Student: The target is a DUF302 domain-containing protein from the Terrabacteria group: MFHYTVSTTKSLDEAIAALGGALKERSFGVLWELDMASKLHEKGVDYNGSFRVLEVCNPKVAKEVLEHNDLAGYFLPCKIVVYTDKNGSNQIGLTNPTALMSLVGDEKLSAIATDIEKTLKEAIDAAR

The starting minibinder is: SGIVIPSIVIYPDDNDEPVAFVYVRIEEDGGVSEEEKKKLEEEADKAYEEALKLAKKIVEKLKQ

The predicted pose of the binder on its target:
């Protein structure tokens, strides 16, 4: 399973705010956010959906990963997506770090990815 | 100065199948000259195409 996705009754803005708090409690910060609808409208593309991407990071963990194996940099920072699906249901999703790090084939990276994934799933569960 | 940062986002479609999209951002520190901006934009175009190729490979691996 490459993802962890849960539904929420919160608005996307409320979910993102709750994620920010839950991540901060767990030593993760939101480094950057993409608002896809705003970006597409800026380019003149007609888009009626809602899709946000949060780039999230624990600096101490990121340092440990990059000092161990430079190739992990292709998969950092971790991404959390917050979006409305075709049925109008709001979703909070994580691309599983374990699925991505398996492409590198490093046992220590897989162990670190397991810990990251557990922490991010807990933050998502708290924010939903 | 500036740096080009490509990103690959993978998430499930309605059928729980992996789909991907790519974006590229340019992160600047202290502004950039017009010449440097043009070079960064050219670098961003290259990075986008490379990220698309990688994203396709990742999606295919996840479907297996």
């Amino acid at each position: 399973m490459f993802h962890y996705t849960v539904s929420t009754t919160k608005s996307l803005d409320e979910a993102i705010a709750a994620l920010g708090g839950a991540l901060k409690e767990r030593s993760f910060g939101v480094l950057w956010e993409l608002d896809m609808a705003s970006k597409l409208h800026e380019k003149g593309v007609d888009y009626n959906g809602s899709f946000r991407v949060l780039e999230v990071c624990n600096p101490k963990v990121a340092k440990e990963v990059l000092e161990h194996n430079d190739l992990a940099g292709y998969f950092l920072p971790c991404k959390i997506v917050v979006y409305t699906d075709k049925n109008g249901s709001n979703q909070i999703g994580l691309t599983n770090p374990t699925a991505l790090m398996s492409l590198v084939g490093d046992e220590k990276l897989s162990a670190i990815a397991t810990d990251i994934e557990k922490t991010l799933k807990e933050a998502i569960d708290a924010a939903r | 100065s500036g740096i080009v940062i490509p990103s690959i986002v993978i998430y499930p479609d309605d059928n729980d199948e992996p789909v991907a999209f790519v974006y590229v951002r340019i992160e600047e520190d202290g502004g950039v000259s017009e010449e440097e901006k043009k070079k960064l934009e050219e670098e961003a175009d290259k990075a986008y195409e490379e990220a698309l190729k990688l994203a396709k490979k990742i999606v295919e691996k996840l479907k297996q």

How does it sit?

Tutor: Its first strand runs along the target's sheet, with a backbone hydrogen bond from Ile10 to the target's Thr95. On its second strand, Tyr23 and Arg25 meet the target's Trp32 and Glu55, while its helix rests against the target's Phe2, Phe75 and Leu103. All structures and binding effects here come from computer prediction, not laboratory measurement.

Student: Taking the best design so far as the reference, does a mutant with Ala51 to Met and Ile58 to Ala bind less or more avidly?

Tutor: More avidly, the model predicts. Both sit in the binder's helix. Met51 reaches the target's Tyr74, where alanine had no steady contact. Ala58 gives up the target's Phe75 and only grazes Leu103, while the binder's Ile8 and Leu54 take up Phe75. Either mutation could be responsible, and both enter the reference.

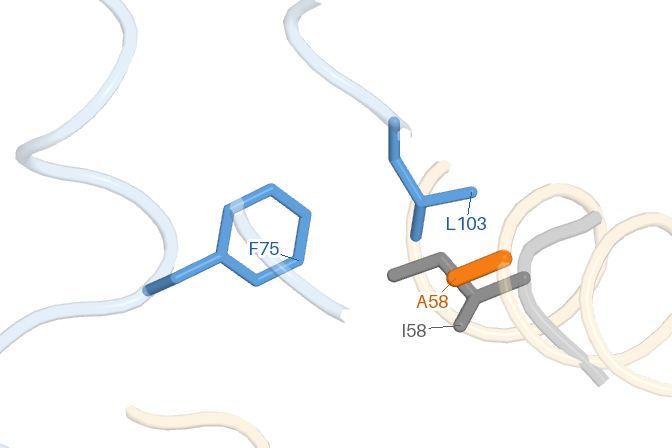
Ile58 to Ala near the target's Phe75 and Leu103, with the old side chain gray, the new one orange and target residues blue. Throughout, dashed lines are the polar contacts of just the one model drawn; the description keeps to bonds found in a majority of the models.

Student: Ile10 to Tyr: keep or toss?

Tutor: Toss; predicted binding worsens greatly. Ile10 lies against the target's Phe2 and bonds to Thr95 through its backbone. The mutant cannot be placed reliably, so I can only infer that this spot is particular about side-chain shape.

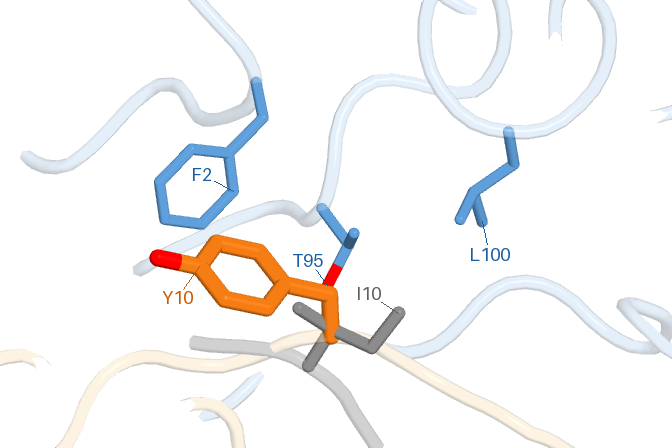
Ile10 to Tyr, overlaid on the earlier pose, with the target's Phe2, Thr95 and Leu100.

Student: Is Arg25 to Met a help, a hindrance or neither?

Tutor: A predicted hindrance. Methionine still touches the target's Trp32, but having no charge, it loses the salt bridge to Glu55, which is the likely cost. The binder's Ile8 also slips off the target's Phe75.

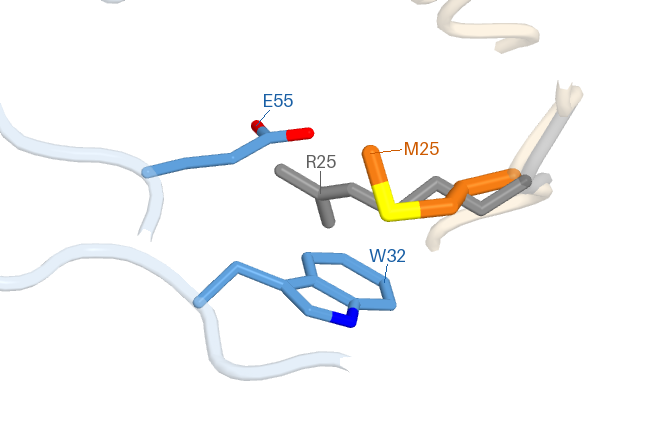
Arg25 to Met beside the target's Trp32 and Glu55.

Student: Does Ile8 to Met improve or worsen binding?

Tutor: It improves it in the model. This first-strand position keeps its contact with the target's Phe75 and gains a backbone hydrogen bond to Lys79. The binder's Ser7 and Val9 also engage that lysine, though Leu54 leaves the target's Phe75 and Phe21 leaves its Phe51. A flexible, unbranched side chain may let the strand settle closer. Met8 joins the reference.

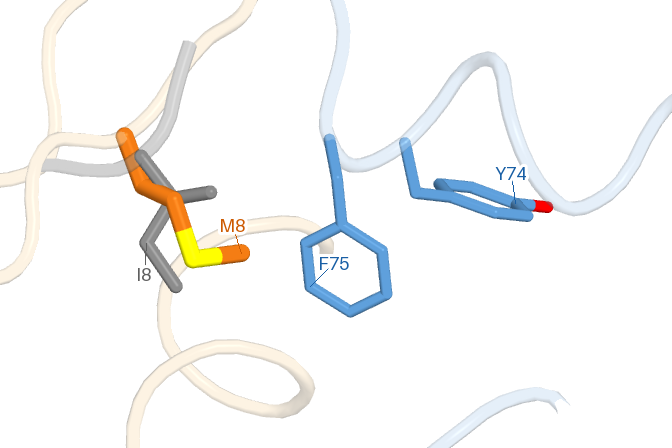
Ile8 to Met with the target's Tyr74 and Phe75.

Student: If the binder carried Leu62 to Ala, would binding get stronger?

Tutor: No, it is predicted to weaken sharply. Near the helix's end, Leu62 spans the target's Phe2 and Ala99. Alanine reaches only Phe2, probably leaving a hydrophobic space unfilled.

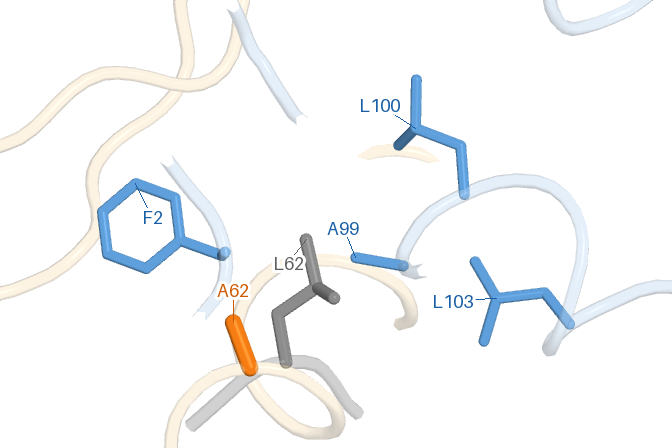
Leu62 to Ala among the target's Phe2, Ala99, Leu100 and Leu103.

Student: Does Tyr23 to Phe with Arg25 to Thr bind less or more avidly than the reference?

Tutor: Far less avidly, by prediction. Both new residues still touch the target's Trp32, and Phe23 keeps Leu34. But the tyrosine's hydrogen bond and the arginine's salt bridge to the target's Glu55 both vanish. That carboxylate may be left poorly partnered, though I cannot divide the blame.

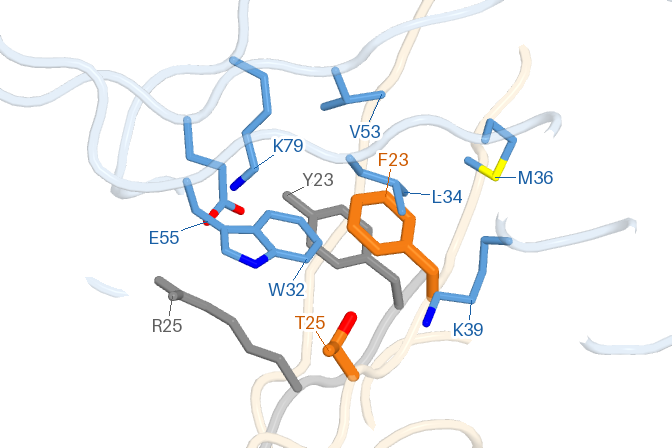
Tyr23 to Phe and Arg25 to Thr, with target residues including Trp32, Leu34 and Glu55.

Student: Ser7 to Lys with Glu17 to Lys: keep or toss?

Tutor: Toss; computed binding is much worse. In the reference, Ser7 hydrogen-bonds to the target's Lys79, and Glu17 only brushes its Phe2. The mutant has no dependable pose. Lys7 might crowd and repel the target's lysine, but neither mutation is isolated.

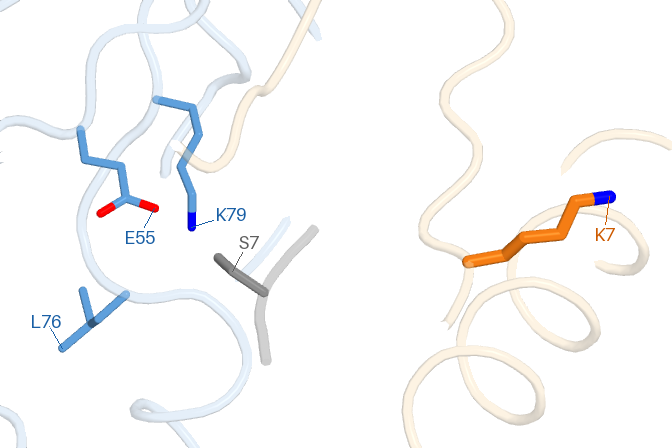
Ser7 to Lys, overlaid on the earlier pose, with the target's Glu55, Leu76 and Lys79.

Student: What is your verdict on Tyr11 to Trp?

Tutor: Neither help nor hindrance, as modelled. The larger ring on the first strand keeps the target's Phe51 and adds Met36, and the binder's Asp14 gains a salt bridge to the target's Lys86. The added contacts bring no evident benefit, so Tyr11 stays.

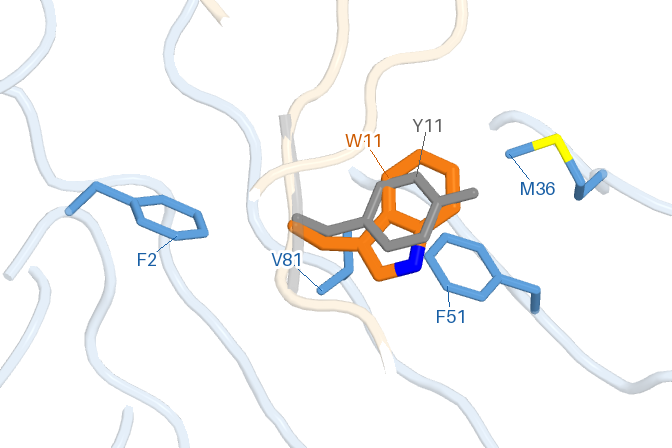
Tyr11 to Trp among the target's Phe2, Met36, Phe51 and Val81.

Student: Does Met8 to Asp with Val24 to Glu improve or worsen binding?

Tutor: It is predicted to worsen it greatly, and the mutant's placement is uncertain. Met8 lay against the target's Phe75, a poor neighbour for a charged aspartate. Val24 had no steady target contact, but a charge there could disturb the binder's own fold. Either or both may matter.

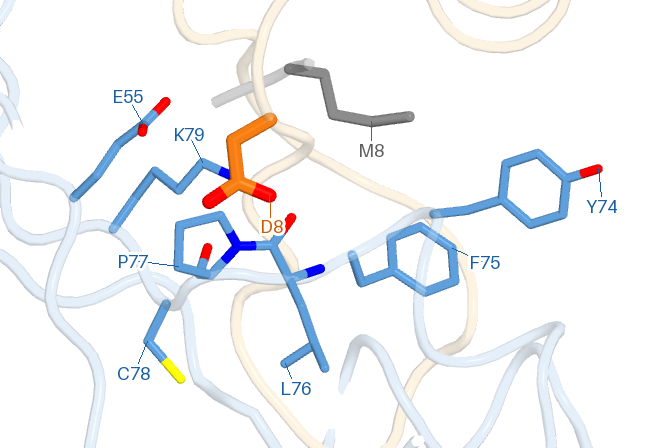
Met8 to Asp, overlaid on the earlier pose, with target residues including Tyr74, Phe75 and Lys79.

Student: Would Asp16 to Asn with Tyr23 to Phe make binding stronger?

Tutor: No, it is expected to weaken. Asn16 preserves the hydrogen bond to the target's His3. Phe23 keeps the target's Trp32 and Leu34 but loses Glu55, and the binder's Arg25 loses its salt bridge too. This suggests the tyrosine hydroxyl organizes that polar cluster, although Asn16 could contribute to the drop.

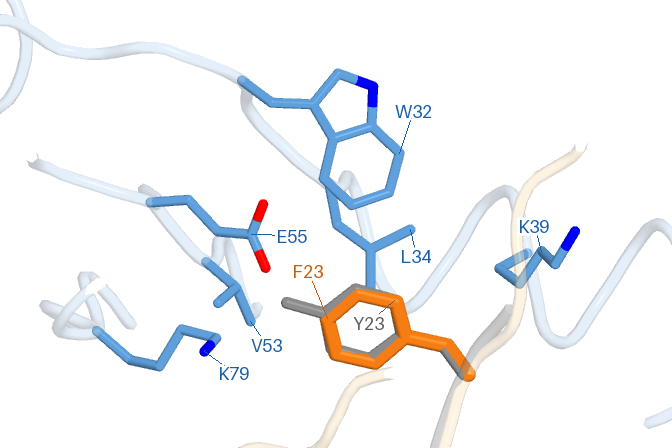
Tyr23 to Phe, with target residues including Trp32, Leu34 and Glu55.

Student: With Tyr11 to Met and Arg25 to Tyr, is binding less or more avid?

Tutor: Much less avid in the prediction. Met11 keeps the target's Phe51 and adds Tyr83. Tyr25 stays on the target's Trp32 but trades the Glu55 salt bridge for a hydrogen bond. Losing the charge may hurt, yet the contacts do not fully explain so large a fall.

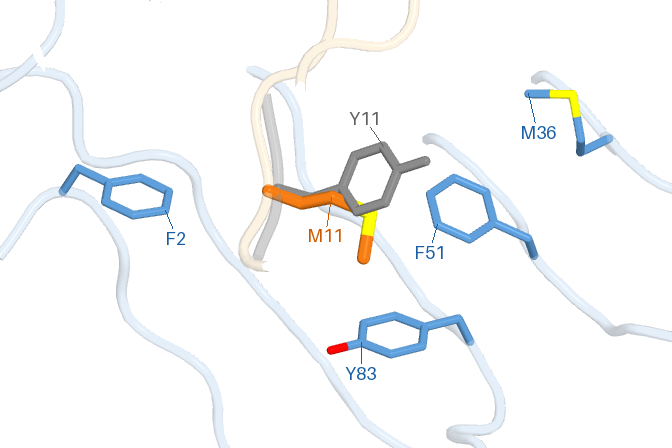
Tyr11 to Met among the target's Phe2, Met36, Phe51 and Tyr83.

Student: Ile10 to Leu with Tyr23 to Arg: keep or toss?

Tutor: Toss; modelled binding falls steeply, with no trustworthy pose. Leucine shifts the branch point of the side chain facing the target's Phe2, and arginine removes the ring that lay on the target's Trp32 and Leu34. Either could plausibly unseat the binder.

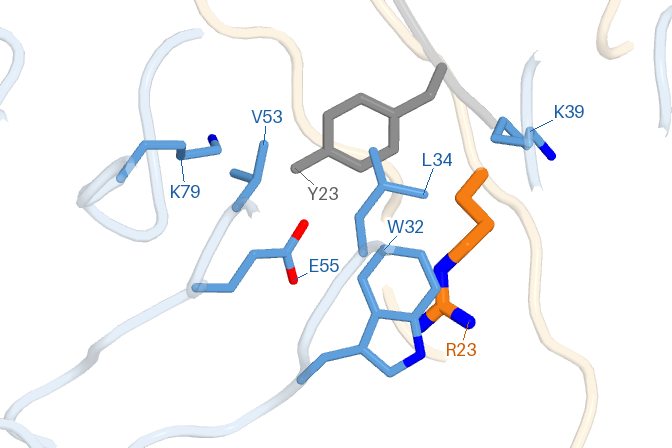
Tyr23 to Arg, overlaid on the earlier pose, with target residues including Trp32, Leu34 and Glu55.

Student: Is Asp14 to Ser a help or a hindrance?

Tutor: Neither, really, in the model. This loop residue touches the target's Lys86 before and after, so its negative charge seems dispensable. The reference keeps Asp14.

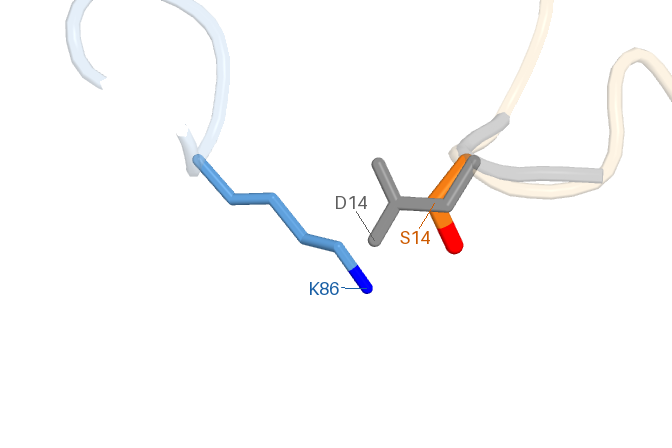
Asp14 to Ser beside the target's Lys86.

Student: Does Phe21 to Val improve or worsen binding?

Tutor: The prediction looks neutral. On the second strand, Phe21 touches the target's Leu34 and Met36, whereas valine retains only Met36. A smaller hydrophobic residue apparently suffices, but the reference is unchanged.

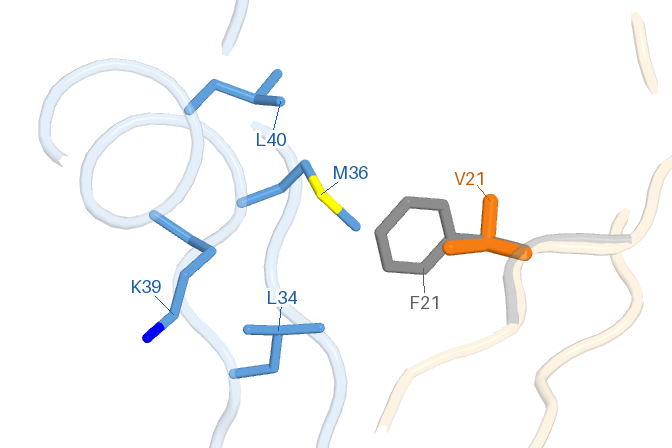
Phe21 to Val near the target's Leu34, Met36, Lys39 and Leu40.

Student: If the binder carried Arg25 to Lys and Leu54 to Met, would binding get stronger?

Tutor: Yes, it is predicted to. Lys25 preserves both the contact with the target's Trp32 and the salt bridge to Glu55. In the helix, Leu54 touched the target's Tyr74, while Met54 reaches Phe75 as well, and the binder's Ala58 now meets Phe75 too. Better coverage of those rings is a plausible cause, though the mutations are not separated. Both are carried forward.

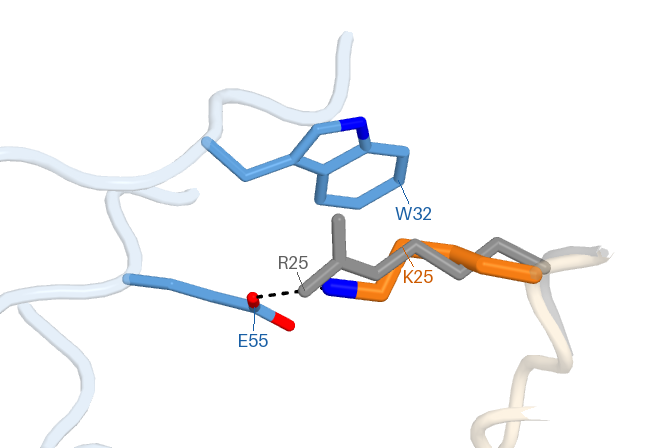
Arg25 to Lys beside the target's Trp32 and Glu55.

Student: On this reference, does Tyr11 to Trp bind less or more avidly?

Tutor: About equally, the model says. Tryptophan again adds the target's Met36 to the Phe51 contact, while the binder's Ala58 loses the target's Phe75. Extra bulk here still shows no advantage, and Tyr11 remains.

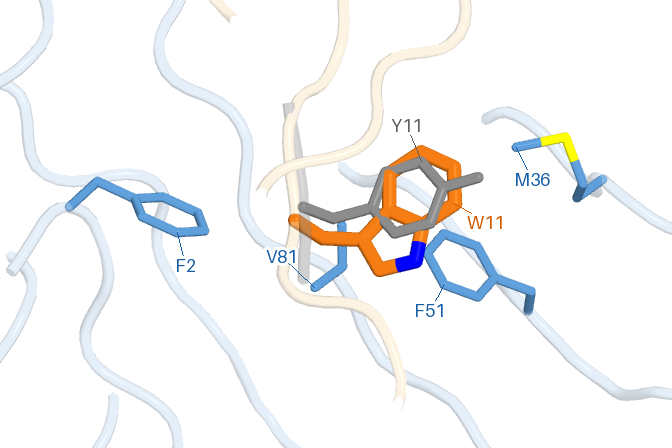
Tyr11 to Trp with the target's Phe2, Met36, Phe51 and Val81.

Student: Which design is best overall?

Tutor: The one carrying Met8, Lys25, Met51, Met54 and Ala58. It has a confidently modelled interface and is predicted to bind far better than the start: SGIVIPSMVIYPDDNDEPVAFVYVKIEEDGGVSEEEKKKLEEEADKAYEEMLKMAKKAVEKLKQ

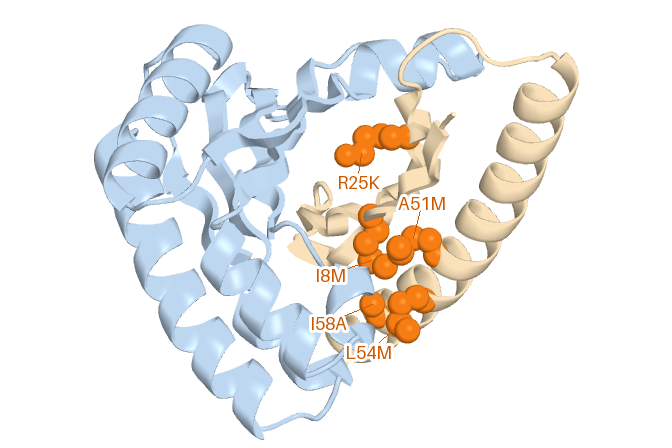
The whole final complex, with the target pale blue, the binder pale orange and side chains that differ from the start as orange spheres.

Student: So what does this target want from a binder?

Tutor: The predictions favor a first strand whose backbone bonds to the target's Lys79 and Thr95, with a small polar Ser7, a flexible hydrophobic Met8, and Ile10 against the target's Phe2. On the second strand, they favor Tyr23 and a long, positive side chain at position 25, both touching the target's Trp32 and pairing with its Glu55.

In the helix, they favor Leu62 filling the space by the target's Phe2 and Ala99, and the combination of Met51, Met54 and a small Ala58 over its Tyr74 and Phe75. Binder positions 11, 14 and 21 look more forgiving, tolerating tryptophan, serine and valine respectively.

They argue against tyrosine at binder position 10, shrinking Leu62, or removing the partners of the target's Glu55. Charged residues at binder positions 7 and 8 also look risky, though that evidence comes only from paired mutations.